User: What surface does the binder cover on this Bacillus protein, UPF0178 protein HMPREF1015_00302?

Target: MNIFVDADSCPVKKEIISLANEYDLNVFFVASYKHQPSEEIGGIWKYVDSHFQAVDLFIVNHLQKGDLLITQDIGLASLATSKGGYAFSPRGNQYSESEMAYILDIRHLQAKARRSGRFEKGARPFTDADRKQFLKKVRRFLSKYEG

Starting minibinder: SNILNGGVEMEKLSEEQRKEYLFLNYSNMGVLFALFFTRVKIRREEKKGNYGKKYRELKKLEKILEEISAFLEREIKKFQ

A model of the two together, with the target as the first chain:
């Protein structure tokens, strides 16, 4: 099992490194060239062009069956699931088929509502409690996948 | 551990090779999306206990999409 991270929008990079070290897993942080971190975080960094879906393209091309993906992008999560991977949000929730299908349907309705002048509220701020939940939930999953 | 590194596999490709690589990858992403929704529909029929004509057609579509994705992935691997 390798861990792939959509790093441009991931607030839990240090938490991912901690879990990877605990379970002796490789972590691939995939980021656009313009979003290089200012400090060393660890993991294996793969920089892609800033063009449309370059991060998604890299992840879909390299992720294999049984690999783990951390992303906020439900579209990318559905692609990983089709390849037999496991997708988690930075809040520690595993994306299920039914949840992803529902959210993708809702995203269509939200896009329609935006064109008519309606909006959904943005995501709530990321907290230390969210970091603890991510660690707890993903550790629970990884412990079931003992090699 | 790792430090910051530049370099992306696509930088090693000619412009013509990059266009073909992108075409194959975007095609495969479309197939993988279709596969996802096909499986959602299959799971709905299974939950209802419906194994009739619609279910069998969905299973055929699933197999076709899996085969197309496998082909595209083999073509993509030629660039690696």
């Amino acid at each position: 099992m390798n861990i792939f991270v959509d790093a441009d929008s991931c607030p839990v990079k240090k938490e991912i490194i901690s879990l990877a070290n605990e379970y002796d897993l490789n972590v691939f942080f995939v980021a656009s060239y313009k979003h290089q971190p200012s400090e060393e975080i660890g993991g294996i960094w793969k920089y892609v062009d800033s063009h449309f879906q370059a991060v998604d393209l890299f992840i879909v091309n390299h992720l294999q069956k049984g690999d783990l993906l951390i992303t906020q992008d439900i579209g990318l999560a559905s692609l990983a699931t089709s390849k037999g991977g496991y997708a988690f949000s930075p809040r520690g929730n595993q994306y299920s088929e039914s949840e992803m299908a529902y959210i993708l349907d809702i995203r269509h309705l939200q896009a329609k509502a935006r064109r008519s002048g309606r909006f959904e509220k943005g995501a709530r701020p990321f907290t230390d409690a969210d970091r603890k939940q991510f660690l707890k939930k993903v550790r629970r999953f990884l412990s079931k996948y003992e090699g | 551990s790792n430090i910051l590194n530049g370099g992306v596999e696509m930088e090693k490709l000619s412009e013509e090779q990059r266009k073909e690589y992108l075409f194959l990858n975007y095609s495969n992403m479309g197939v993988l999306f279709a596969l996802f929704f096909t499986r959602v529909k299959i799971r709905r029929e299974e939950k209802k206990g419906n194994y009739g004509k619609k279910y069998r057609e969905l299973k055929k579509l699933e197999k076709i999409l899996e085969e197309i994705s496998a082909f595209l992935e083999r073509e993509i691997k030629k660039f690696q």

Expert: It covers a patch of helices, an adjoining strand and nearby loops, mostly using its own second helix. All structures here are predictions, and every verdict on binding is computed from them, not measured.

User: The first round changes binder residues R39K and I76N. What happens?

Expert: Predicted affinity is lower than at the start. Binder R39, in helix 2, hydrogen-bonds to the backbone of target S82, and the shorter lysine loses that bond. Position 76, in helix 3, only grazes target N61 either way.

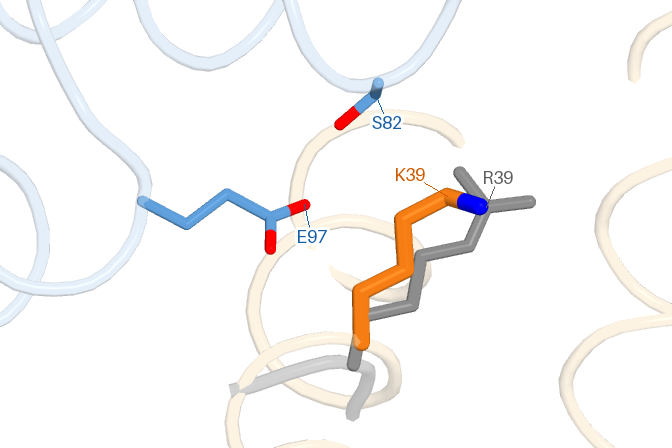
R39K beside target S82 and E97, with the old side chain gray, the new one orange and target residues blue. Dashes in these pictures mark polar contacts in a single prediction; the text goes by what most predictions agree on, which may be fewer bonds.

User: What about G6Y, R39S and R43W?

Expert: They are predicted to destabilize the complex greatly. The loop tyrosine reaches target V48, but helix 2 loses both the bond to target S82 and the salt bridge from R43 to target E97. Binder F36 also loses some packing.

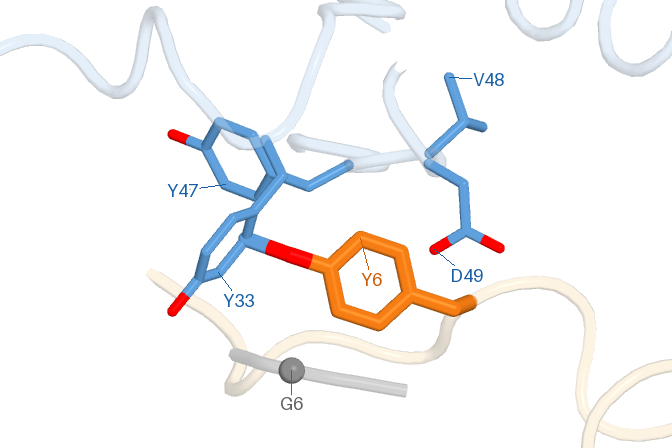
G6Y with target Y33, Y47, V48 and D49, the old binder overlaid on the new pose.

User: And L4N, L32F and L35F?

Expert: Predicted affinity is far lower, and the binder can no longer be placed reliably. Originally, its strand residue L4 touches target Y47, and L32 in helix 2 rests against target S82 and K83. Two phenylalanines might crowd that spot, but the cause is uncertain.

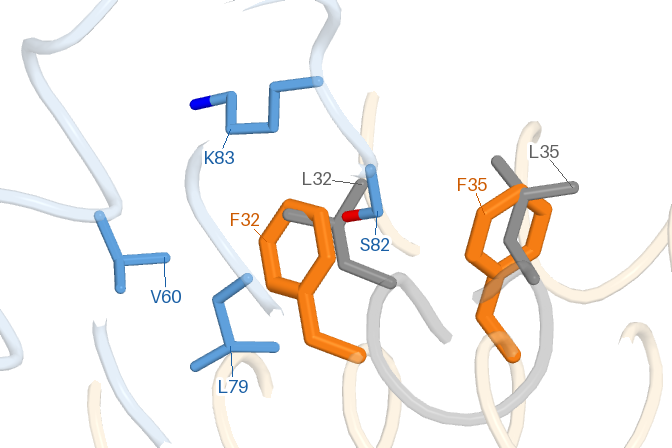
L32F and L35F near target V60, L79, S82 and K83.

User: How does F33W fare alone?

Expert: It is expected to hurt. This helix 2 residue still lies against target G75 and L79, and adds hydrogen bonds to target S78 and the G75 backbone. The contacts don't explain the loss, though the larger ring may fit poorly.

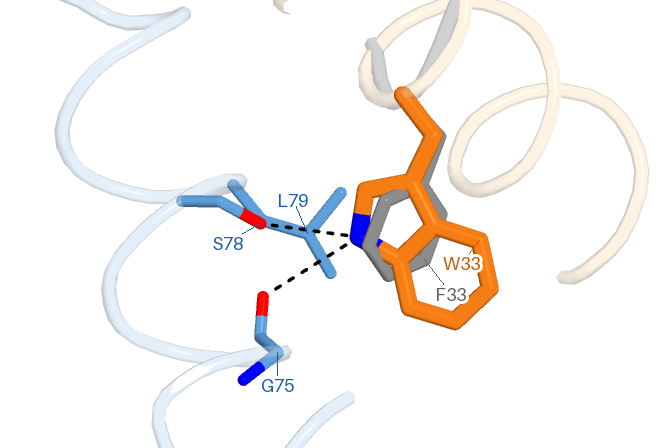
F33W with target G75, S78 and L79.

User: What do G7D, E11D and E20K do?

Expert: They are predicted to stabilize the complex, and this becomes the best design so far. D7, in helix 1, now meets target F58, while binder Y21 loses its hydrogen bond to target N61. Neither D11 nor K20 makes lasting contact. Position 7 may matter most, but the round cannot show that.

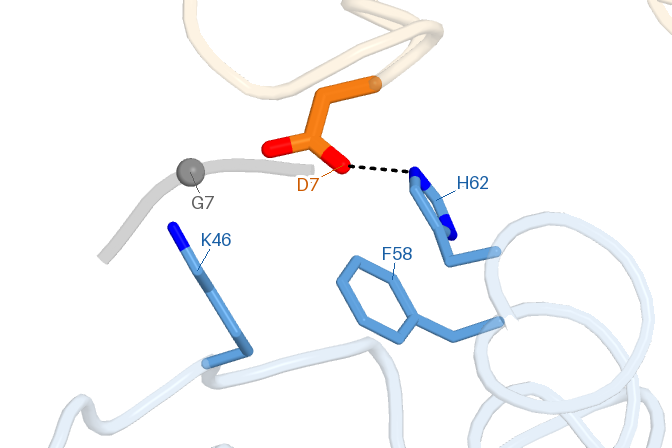
G7D with target K46, F58 and H62, the old binder overlaid on the new pose.

User: Building on that, what about L4W, F37L and R39Q?

Expert: The set is expected to reduce affinity. The tryptophan reaches a broad patch including target F28, I44 and F58. However, L37 in helix 2 largely gives up target A101 and L104, and binder positions 36 and 39 lose their bonds to target S82. Those losses may outweigh the gain.

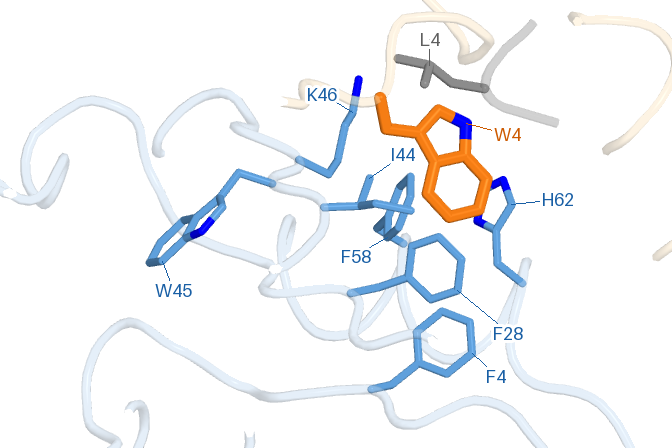
L4W with target F28, I44, W45, K46, F58 and H62, the old binder overlaid on the new pose.

User: And F36L with E73F?

Expert: Predicted affinity falls sharply, with no dependable binding position emerging. Binder F36 in helix 2 normally nestles among target S78, T81, E97, M100 and A101, which leucine may underfill. Phenylalanine also cannot replace the salt bridge from E73 in helix 3 to target K83. Either could be responsible.

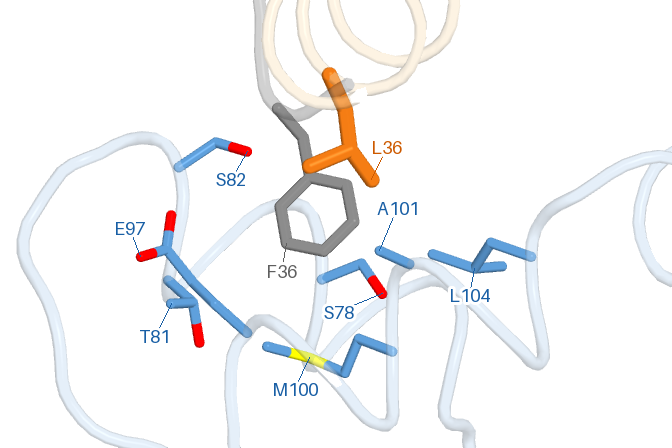
F36L amid target S78, T81, S82, E97, M100, A101 and L104.

User: What happens with L22I and R39K?

Expert: This pair is expected to hurt badly. I22, in helix 2, still contacts target F52, while K39 touches target S82 without the hydrogen bond. Isoleucine also suits helices less well than leucine, so both changes may contribute.

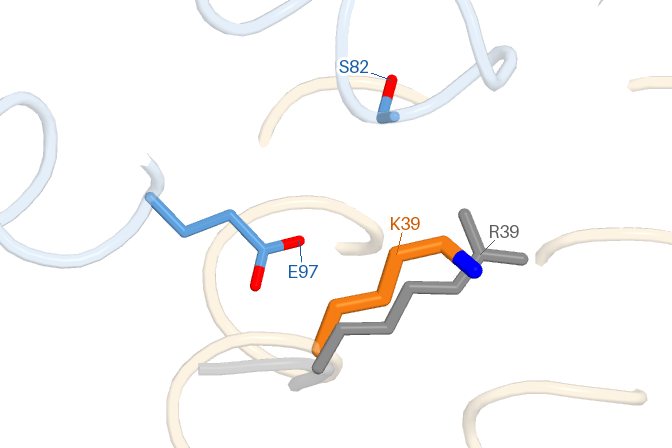
R39K near target S82 and E97.

User: What about E73D alone?

Expert: Predicted affinity is about the same, so it is not kept. The shorter acid loses the salt bridge to target K83, suggesting that this bridge is dispensable here.

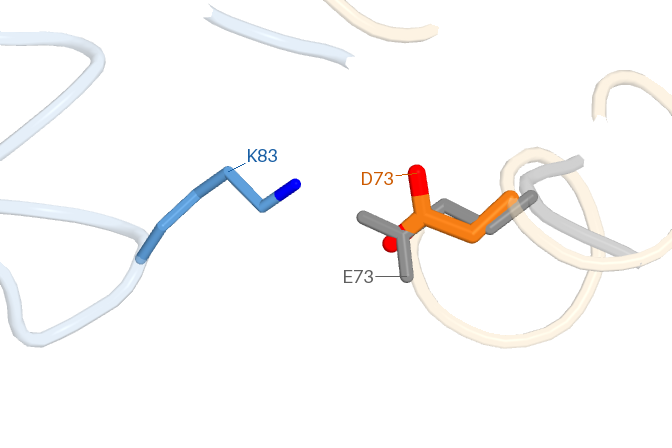
E73D beside target K83.

User: How do L22F, M29R and R43I fare?

Expert: They are predicted to destabilize the complex severely. All sit in helix 2. F22 trades target F52 for L57, and I43 cannot form the salt bridge to target E97. R29 gains polar partners in target Q53 and D56, but puts a charge where methionine covered target L57 and L79, which may be costly.

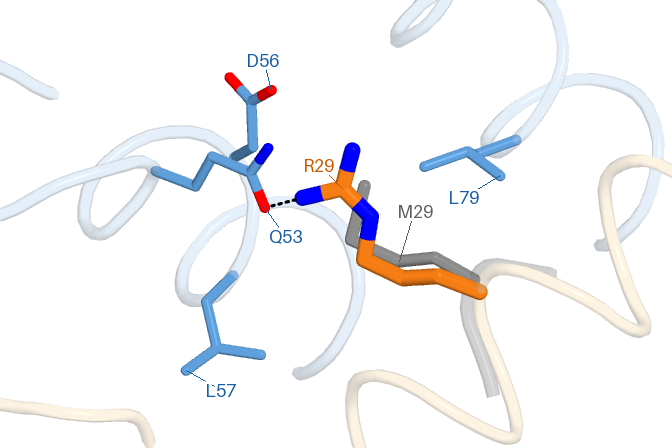
M29R with target Q53, D56, L57 and L79.

User: And N25S?

Expert: It is expected to enhance affinity, giving a new best design so far. Serine, in helix 2, keeps both the contact with target L57 and the hydrogen bond to target N61. Binder Y21 and I76 now engage that asparagine too, perhaps because the smaller side chain lets them approach.

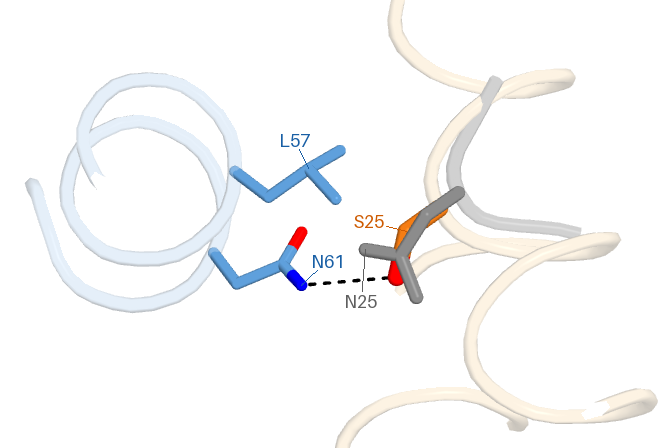
N25S with target L57 and N61.

User: What do R18S, Y21L and Y26H do on top of it?

Expert: Predicted affinity hardly moves, and they are set aside. Position 18 has no lasting contact either way. Replacing the two helix 2 tyrosines removes hydrogen bonds to target N61 and the F52 backbone, so neither bond appears essential. H26 still touches target L57.

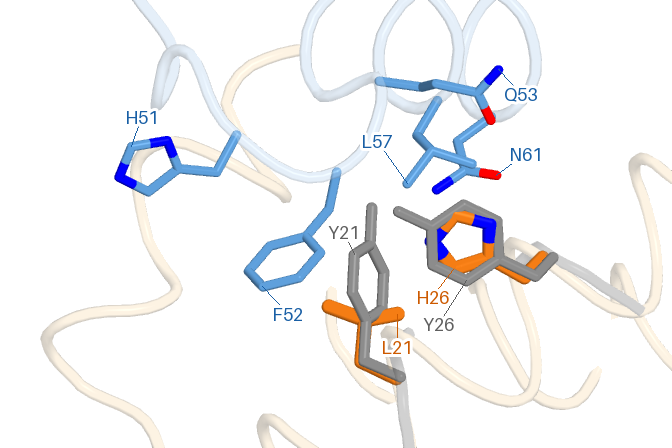
Y26H and Y21L near target H51, F52, Q53, L57 and N61.

User: And F33M with F37Y?

Expert: They are expected to make little difference and are not retained. Flexible, nonpolar methionine covers target G75 and L79 as phenylalanine does, while Y37 only skims target L104.

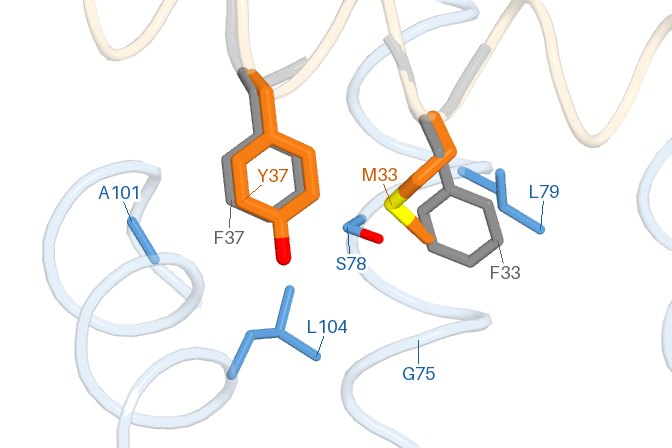
F33M and F37Y with target G75, S78, L79, A101 and L104.

User: What about D7F and V40T?

Expert: Predicted affinity stays level, so the best design so far stands. The binder shifts, and F7 leaves target Y47 and V48 for the rings of target F4, F28, F58 and H62. T40, in helix 2, loosens contact with target E97 and A101. Gains and losses may cancel.

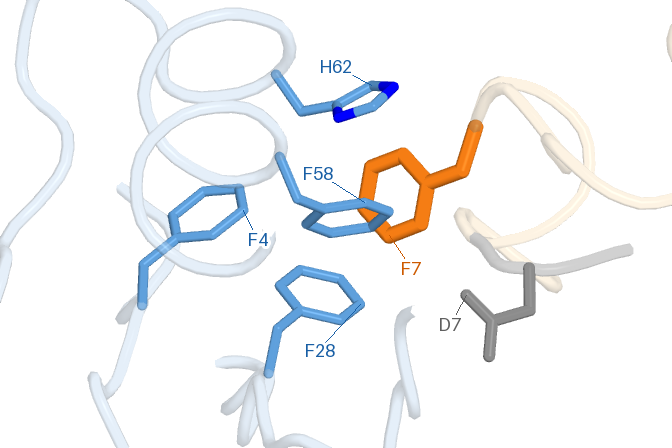
D7F with target F4, F28, F58 and H62, the old binder overlaid on the new pose.

User: How about L4K, E9M and L32A?

Expert: Together they are expected to reduce affinity. Positions 4 and 9 make little contact before or after. A32 keeps its backbone bond to target S82 but no longer packs against S82 and K83, and binder F36 loses its bond to that serine. Alanine may be too small here.

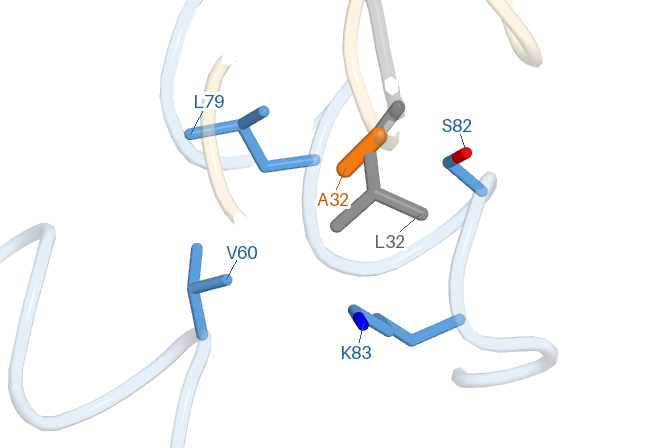
L32A near target V60, L79, S82 and K83.

User: And V8A with E73D?

Expert: The pair is expected to help, and becomes the best design so far. A8, in helix 1, has no lasting target contact, and D73 keeps the salt bridge to target K83. Binder N2 and L4 gain backbone bonds to target W45, as in a β-sheet. Since E73D was neutral earlier, alanine may help indirectly, but the background differs too.

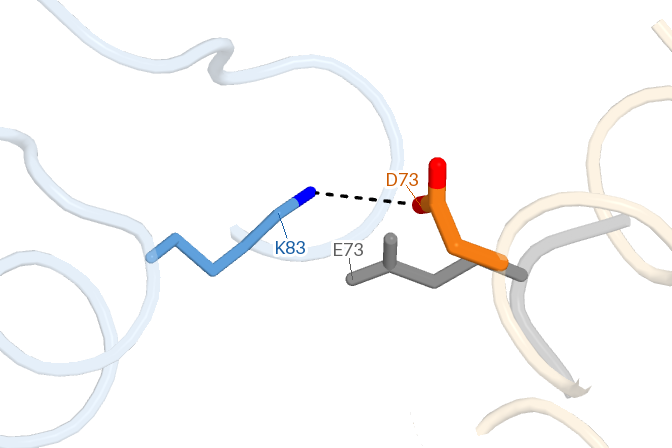
E73D beside target K83.

User: What follows from D7G and R39N?

Expert: Predicted affinity drops. D7 by now hydrogen-bonds to target D49 and S50, and glycine abandons both. Binder N2 loses its pairing with target W45, and N39 fails to bond to target S82. Both regions loosen, so the blame cannot be separated.

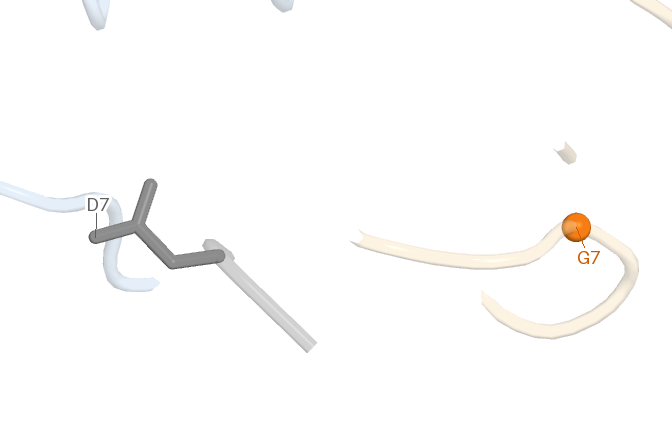
D7G, with the old binder overlaid on the new pose and no target residue close enough to draw.

User: What does L32E do alone?

Expert: It is predicted to destabilize the complex strongly. Glutamate adds a hydrogen bond to target S82 but loses leucine's packing there, and forms no salt bridge with target K83. Binder D7 also lets go of target S50. Partly burying an unpaired charge probably costs more than the new bond returns.

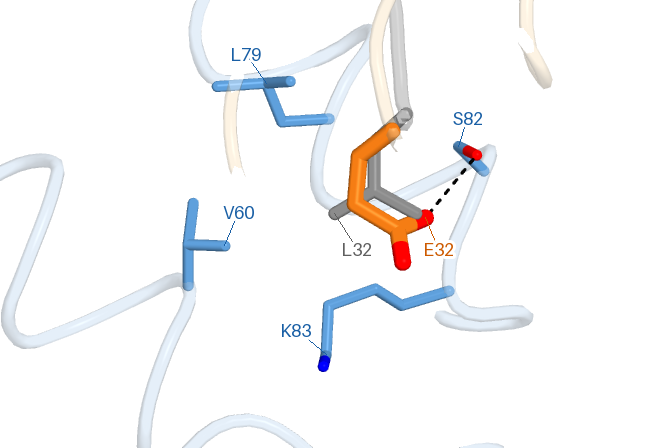
L32E near target V60, L79, S82 and K83.

User: And D7I with R43Y?

Expert: These are expected to hurt. I7 exchanges the polar bonds around target S50 for contact with target Y33 and Y47, and the binder's strand loses its pairing with target W45. Uncharged Y43 gives up the salt bridge to target E97. Either loss could matter.

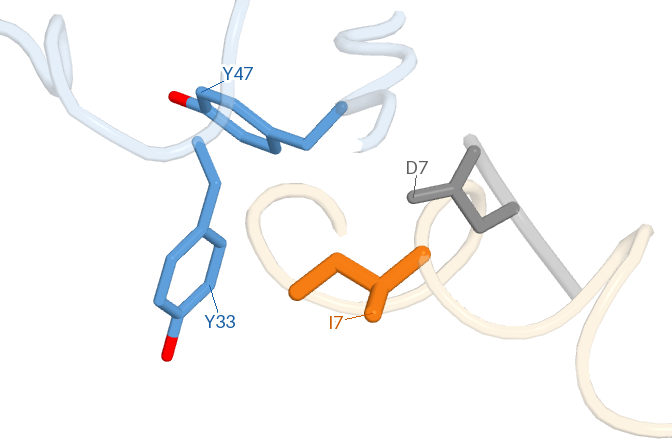
D7I with target Y33 and Y47, the old binder overlaid on the new pose.

User: Which design is best overall, and what does this target want?

Expert: The best carries G7D, V8A, E11D, E20K, N25S and E73D. Its predicted affinity is far higher than the starting design's, and its interface is modelled with confidence.

Final sequence: SNILNGDAEMDKLSEEQRKKYLFLSYSNMGVLFALFFTRVKIRREEKKGNYGKKYRELKKLEKILEEISAFLDREIKKFQ

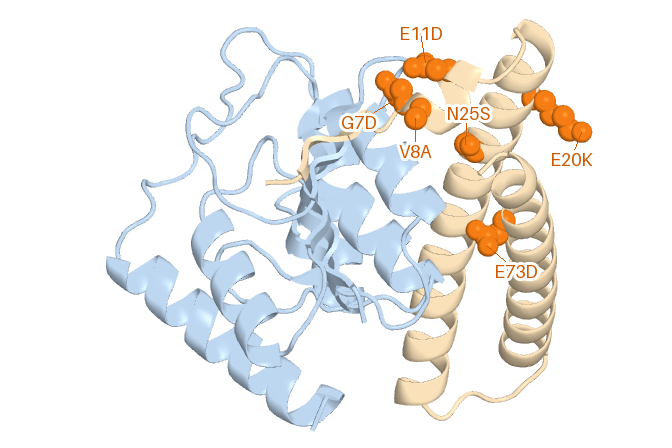
The whole final complex, with the target pale blue, the binder pale orange and changed side chains as orange spheres.

The predictions favor a nonpolar face on binder helix 2: M29 and phenylalanine or methionine at 33 over target L79, L32 against target S82 and K83, and F36 and F37 near target A101. Beside it, they favor R39 for the target's S82 backbone and R43 for target E97. Every round replacing either arginine lowers predicted affinity, though always alongside other changes.

They also favor a small serine at binder position 25 by target N61, and an N-terminal strand paired with target W45 and Y47. Binder D7 suits the loop at target S50, although phenylalanine is tolerated in a shifted pose. Binder positions 18, 21 and 26 look forgiving, and either acid serves at 73.

The clearest things to avoid are glutamate at binder position 32 and tryptophan at 33. Each adds hydrogen bonding yet lowers predicted affinity, suggesting that this patch rewards a well-fitted nonpolar side chain more than an extra polar contact.